Student: The target is S-adenosylmethionine decarboxylase proenzyme from unclassified Eubacteriales. Its site is a strand and the neighboring helix.

The target sequence is: MKTEQLGRHILVEYYNCNEDILNNHKLIEELMVKAAKKANATVVESVFHLFNPYGVSGAVVISESHLTIHTWPEYGYASVDLFTCGEKVNPWVAFDFLLEGLKAEKSESTEIARGMVDKIRRFSNKDLGKITFKPEEDIA

The starting minibinder, of 66 residues, is: RKGRVYAQFTDGNVTKSYQTAKRARNEAEARRIMLEMLLRDADDELPRRILERLEAGDGEIIYEEV

Folding the sequences together gives this model.
Amino acid sequence: MKTEQLGRHILVEYYNCNEDILNNHKLIEELMVKAAKKANATVVESVFHLFNPYGVSGAVVISESHLTIHTWPEYGYASVDLFTCGEKVNPWVAFDFLLEGLKAEKSESTEIARGMVDKIRRFSNKDLGKITFKPEEDIA
Amino acid sequence: RKGRVYAQFTDGNVTKSYQTAKRARNEAEARRIMLEMLLRDADDELPRRILERLEAGDGEIIYEEV
């Protein structure tokens, strides 16, 4: 199987969210962890912080990379990013869950293919052979 | 039973998408909903660009059951 890129990096803007939800870091953590699980990601750990006077920043580390959020309750806005490798994770399940959970009216996203295989190969000083998504083995 | 609706286009390794909280029962309804939303928001850059790419035949509206 040929792999054209190593990962997908998706930046999402959520608009007109519920302001009370966006300022509730315990609920935001719950929503983010659930979004990752519904998207078939494996959650490793998470960290969420409530800022003074408003706002939440947090990250969920998943085996496939990460899911993060920053909220501006005063503007009803949240920015989310998800990085995934392989095809196990369905990002749109996570984003749709968050759209509903944040009570956002709409969102916009930008997806960037990361780790373009032709560039990795072209700029490499060694013959890479076949490149795959998941180096599941330790070198040792 | 309803599915999620979004519209997008791709330039090189970048895809830009526009999504709504509205749901659709099928592809025909999804297209109607998305076109209505894009037209209402056409003052904004992304909806306008998506409308242009749909007219050019290289954008798409996607319906997915959830």

How do they meet?

Tutor: The binder's second strand pairs with the target strand running from Glu105 to Ala113, while nearby side chains reach Trp92, Asp96, Leu99 and Glu100 on the target helix. All structures and outcomes here come from comparing computed predictions, not from measurement. Each variant is built on, and judged against, the incumbent, the best design so far.

Student: What does Q19R/A21R do?

Tutor: The predicted effect is neutral. Both binder positions keep their backbone hydrogen bonds. Arg21 adds contacts with target Glu100, Lys103 and Ala104, but position 19 loses side-chain bonds to target Ser107 and Ser109, so gains may offset losses.

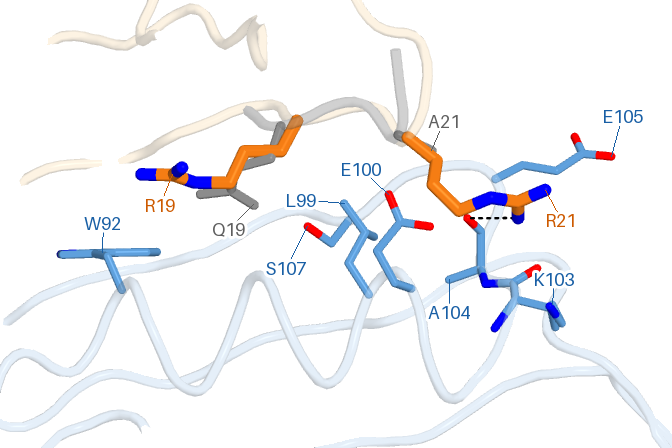
Q19R/A21R near target Trp92, Glu100, Ala104 and Ser107, with old side chains gray, new ones orange and target residues blue. Throughout, dashed lines are the polar contacts of just the one model drawn; the text counts only contacts that most of the models share.

Student: And K16Y/D41P?

Tutor: It underperforms in silico. In the incumbent, Lys16 hydrogen-bonds to target Thr110, and Asp41 forms a salt bridge with target Lys106. Proline may also distort the binder's first helix, but the variant cannot be placed reliably.

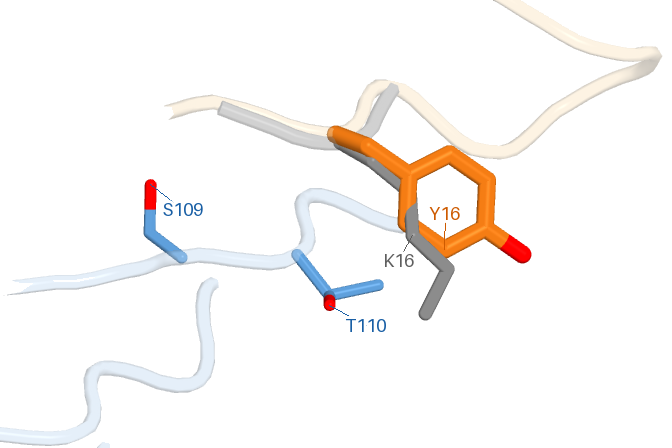
K16Y beside target Ser109 and Thr110.

Student: What about K16T/V66K?

Tutor: The calculation disfavors it, leaving its placement uncertain. Threonine may be too short to reach target Thr110, though the swap at the binder's Val66, which only grazes target Asp96, could also matter.

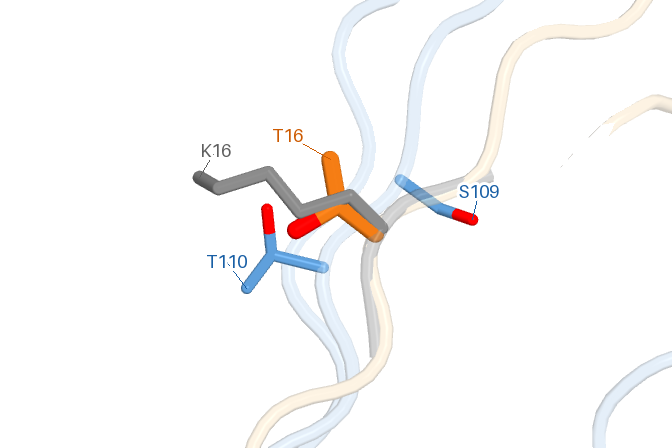
K16T beside target Ser109 and Thr110.

Student: How does K16Q/E64I fare?

Tutor: It is computed to be about even. The binder's Gln16 rests against target Thr110 without lysine's hydrogen bond, and position 64 loses a marginal touch on target Trp92. That bond therefore seems dispensable here.

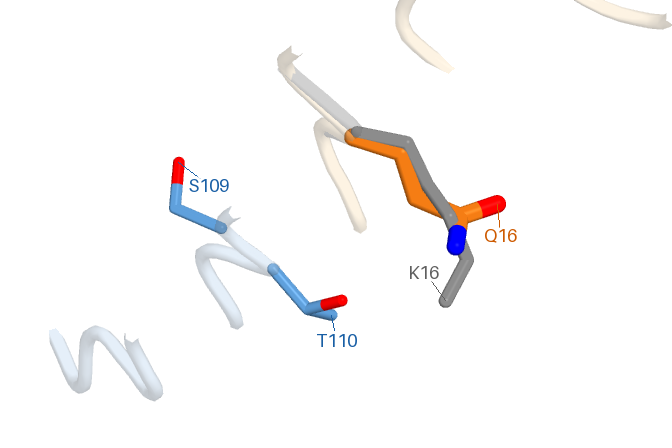
K16Q beside target Ser109 and Thr110.

Student: And Y6E/D41P?

Tutor: The predicted effect is strongly negative, with no dependable arrangement of the complex. The swaps remove the binder's aromatic ring against target Trp92 and its acidic partner for target Lys106. Either loss, or proline in a helix, could be responsible.

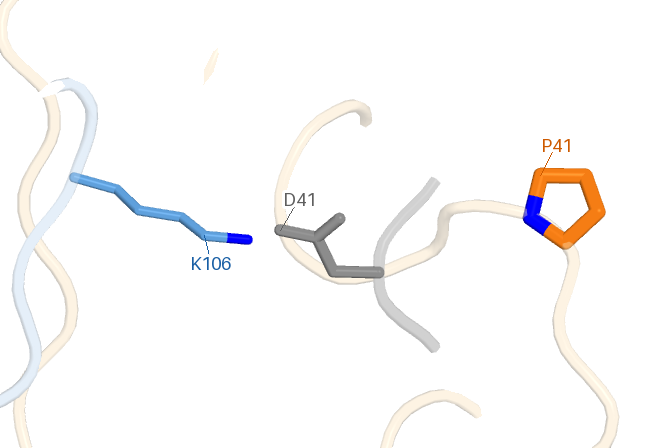
D41P near target Lys106, with the variant overlaid on the earlier pose.

Student: What does T15K do, in the pairing strand?

Tutor: It makes little difference in silico. The backbone bond to target Glu111 survives, as main-chain pairing can with many side chains. The new lysine sits near the target's positive Arg8, while binder Arg4 gains a salt bridge to target Asp96, perhaps compensating.

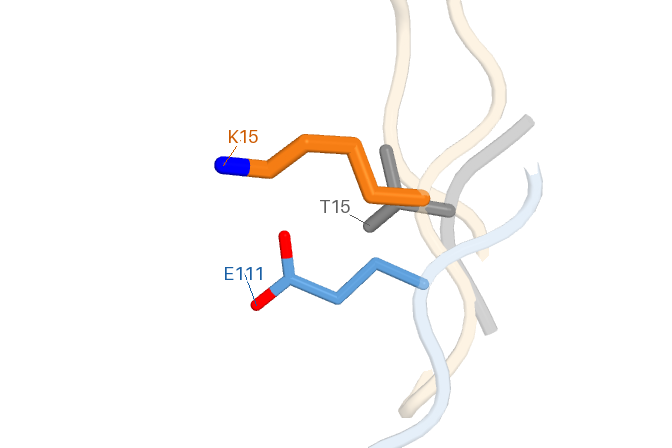
T15K beside target Glu111.

Student: What about R4E/S17N?

Tutor: This pair is computed to be unfavorable. The binder's Asn17 adds contact with target Trp92 and a hydrogen bond to Ser109, but its Glu4 puts a negative charge beside target Asp96. That repulsion plausibly outweighs the gains.

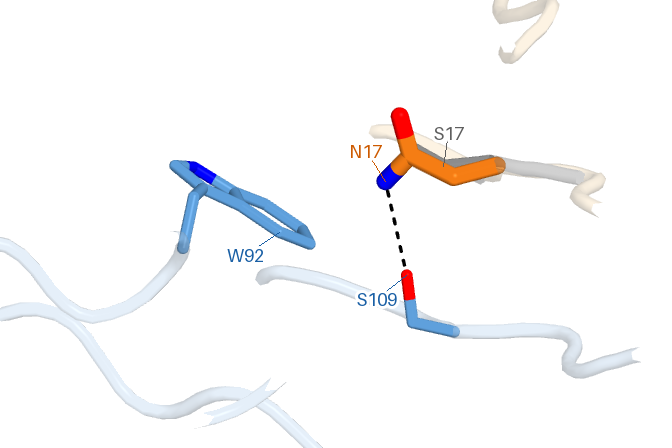
S17N near target Trp92 and Ser109.

Student: And V14N?

Tutor: The calculation is indifferent, so the starting design remains the incumbent. Either side chain only brushes target Thr110, Glu111 and Ile112, which may explain the tolerance.

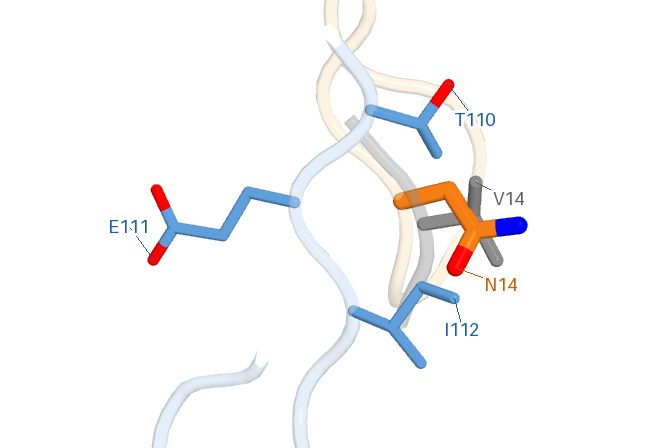
V14N near target Thr110, Glu111 and Ile112.

Student: How does R1M/A28E fare?

Tutor: It outperforms the start in silico and becomes the incumbent. Neither position holds a steady target contact, before or after. The binder's Gln19 shifts its side chain from target Ser107 and Ser109 toward Asp96 and Leu99, but the contacts do not explain how the swaps help.

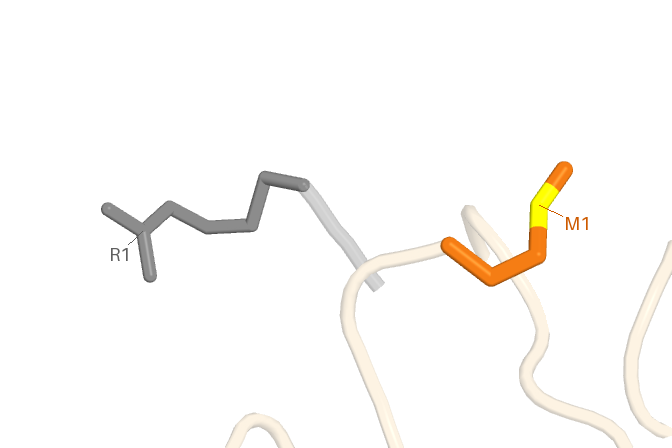
R1M, with the old binder overlaid on the new pose and no target residue close enough to draw.

Student: What about R40F/D41A, in the first helix?

Tutor: The predicted effect is negative. The binder's Arg40 lies near the like-charged target Lys106, and its Asp41 bridges to that lysine. Neither replacement keeps a contact, so losing the bridge may cost more than easing the repulsion returns.

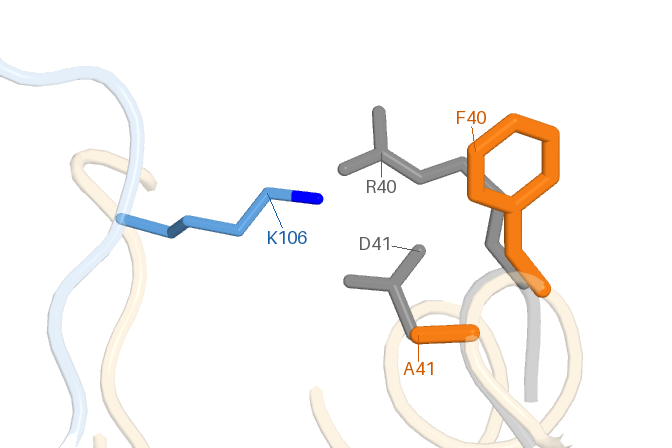
R40F/D41A near target Lys106.

Student: And N13F/T20R?

Tutor: It is heavily disfavored by the calculation. The incumbent's Asn13 hydrogen-bonds to the backbone of target Ala113 at one end of the pairing, while its Thr20 skims the target at the other. Phenylalanine cannot make asparagine's side-chain bond, but without a trustworthy pose the cause stays open.

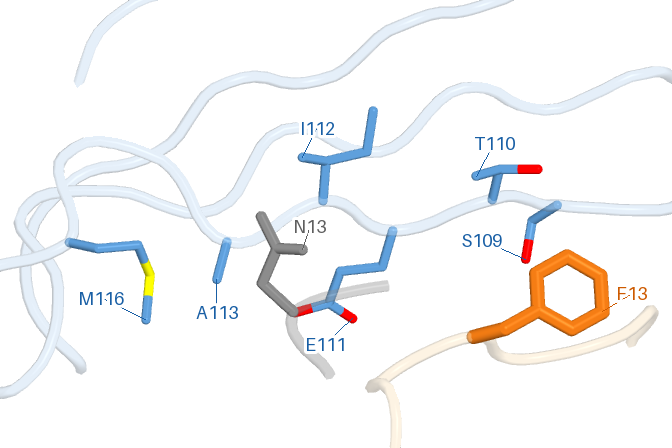
N13F near target Ser109 through Ala113 and Met116, with the variant overlaid on the earlier pose.

Student: What does T15I do?

Tutor: It is computed to be favorable and joins R1M/A28E in the incumbent. The binder's Ile15 keeps the backbone bond to target Glu111 and now packs against that residue, while its Lys16 settles against target Thr110. Isoleucine retains threonine's strand-friendly branching and offers more nonpolar surface, which probably helps.

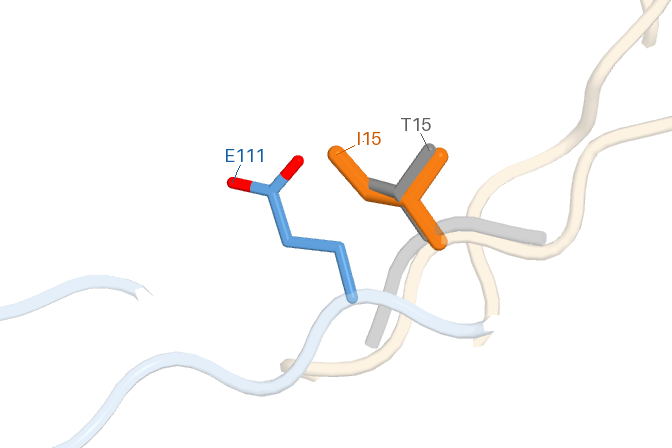
T15I beside target Glu111.

Student: How about R4K/S17A?

Tutor: It underperforms by a wide margin in silico. In the incumbent, Arg4 bridges to target Asp96 and Ser17 lies against target Trp92. Lysine keeps the charge but changes the geometry, and alanine drops a hydroxyl. The variant has no reliable placement, so neither explanation is established.

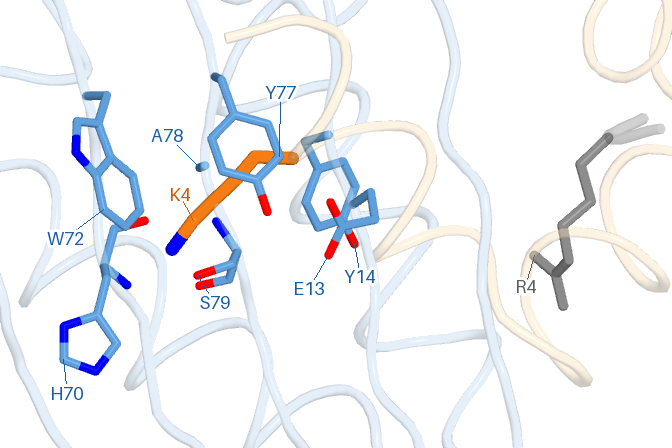
R4K, with the variant overlaid on the earlier pose and target residues including Glu13, His70 and Trp72.

Student: And L46V, in the second helix?

Tutor: The calculation disfavors it. Both side chains touch target Glu108, so the contacts show no clear cause. The shorter valine may fit less snugly.

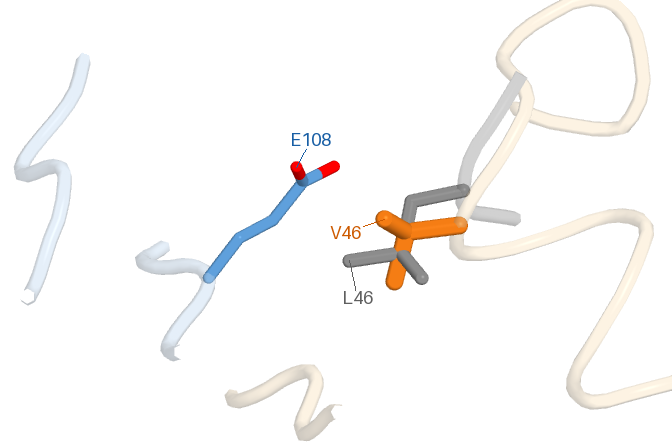
L46V beside target Glu108.

Student: What about K16E/R40W?

Tutor: The predicted effect is sharply negative. The binder's Glu16 keeps lysine's contacts with target Thr110, its Trp40 finds no steady partner, and its Gln19 loses contact with target Trp92. Removing two positive charges near a fairly acidic site may also hurt.

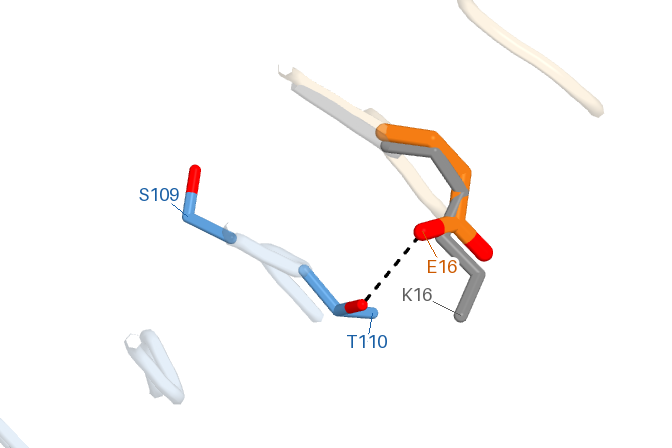
K16E beside target Ser109 and Thr110.

Student: And R40Q by itself?

Tutor: It is computed to be unfavorable, although it removes a like charge near target Lys106. Again the binder's Gln19 leaves target Trp92. Arg40 may support the binder's fold or orientation, so the R40F/D41A result cannot be blamed on the salt bridge alone.

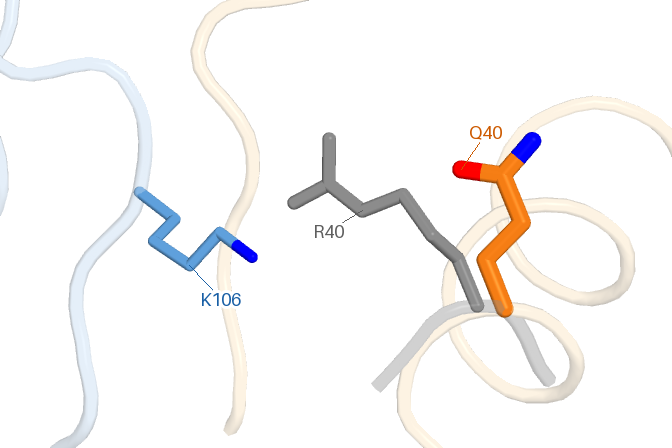
R40Q near target Lys106.

Student: How does R4F/V14I fare?

Tutor: It is strongly favored by the calculation and becomes the incumbent. The binder's Phe4 gives up arginine's salt bridge but packs against both Trp92 and Asp96 of the target. Its Ile14, like valine, hardly reaches the target. Aromatic packing is the likelier explanation, though no variant separates the two swaps.

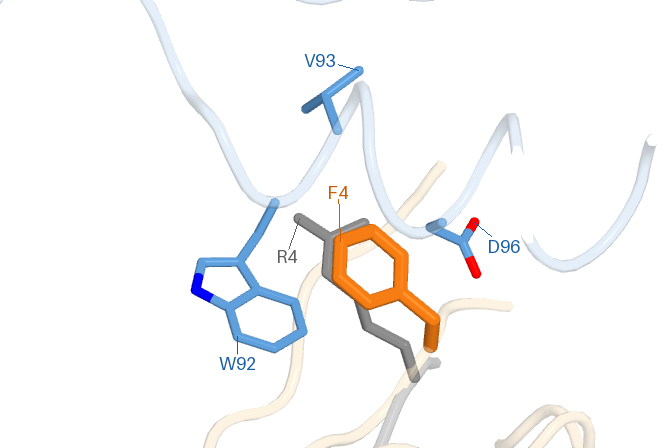
R4F near target Trp92, Val93 and Asp96.

Student: Which design is best overall?

Tutor: That one, carrying R1M/R4F/V14I/T15I/A28E. It far outperforms the start in silico, and its interface is predicted with confidence.

Its sequence is: MKGFVYAQFTDGNIIKSYQTAKRARNEEEARRIMLEMLLRDADDELPRRILERLEAGDGEIIYEEV

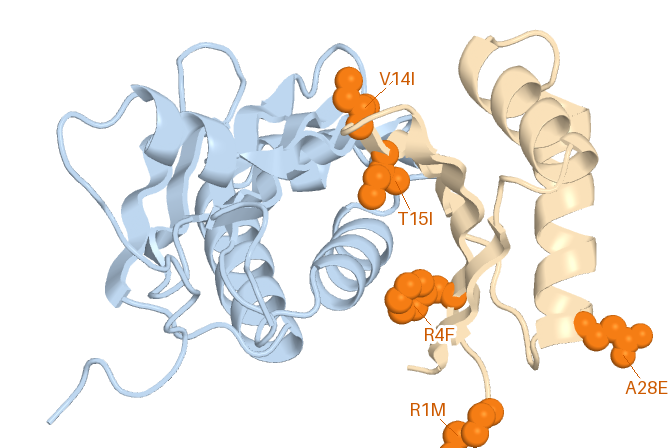
The whole final complex, with the target pale blue, the binder pale orange and side chains that differ from the start as orange spheres.

Student: So what does this target want from a binder?

Tutor: The predictions favor backbone pairing from binder positions 15, 17, 19 and 21 to target Glu111, Ser109, Ser107 and Glu105, with a branched, nonpolar isoleucine at 15. They also favor a design that surrounds target Trp92 with aromatic rings at binder positions 4 and 6, alongside Ser17 and Gln19. Around this core, binder Arg23 bridges to target Asp96 and Glu100, and binder Asp41 to target Lys106, though no variant isolates either. Leucine is preferred to valine at 46, and a long polar side chain, lysine or glutamine, suits 16.

The predictions argue against replacing the binder's Arg40 merely because its charge looks misplaced. More tentatively, since these swaps come in pairs, they discourage acidic residues at 4, 6 and 16, proline at 41, and the combinations N13F/T20R and R4K/S17A.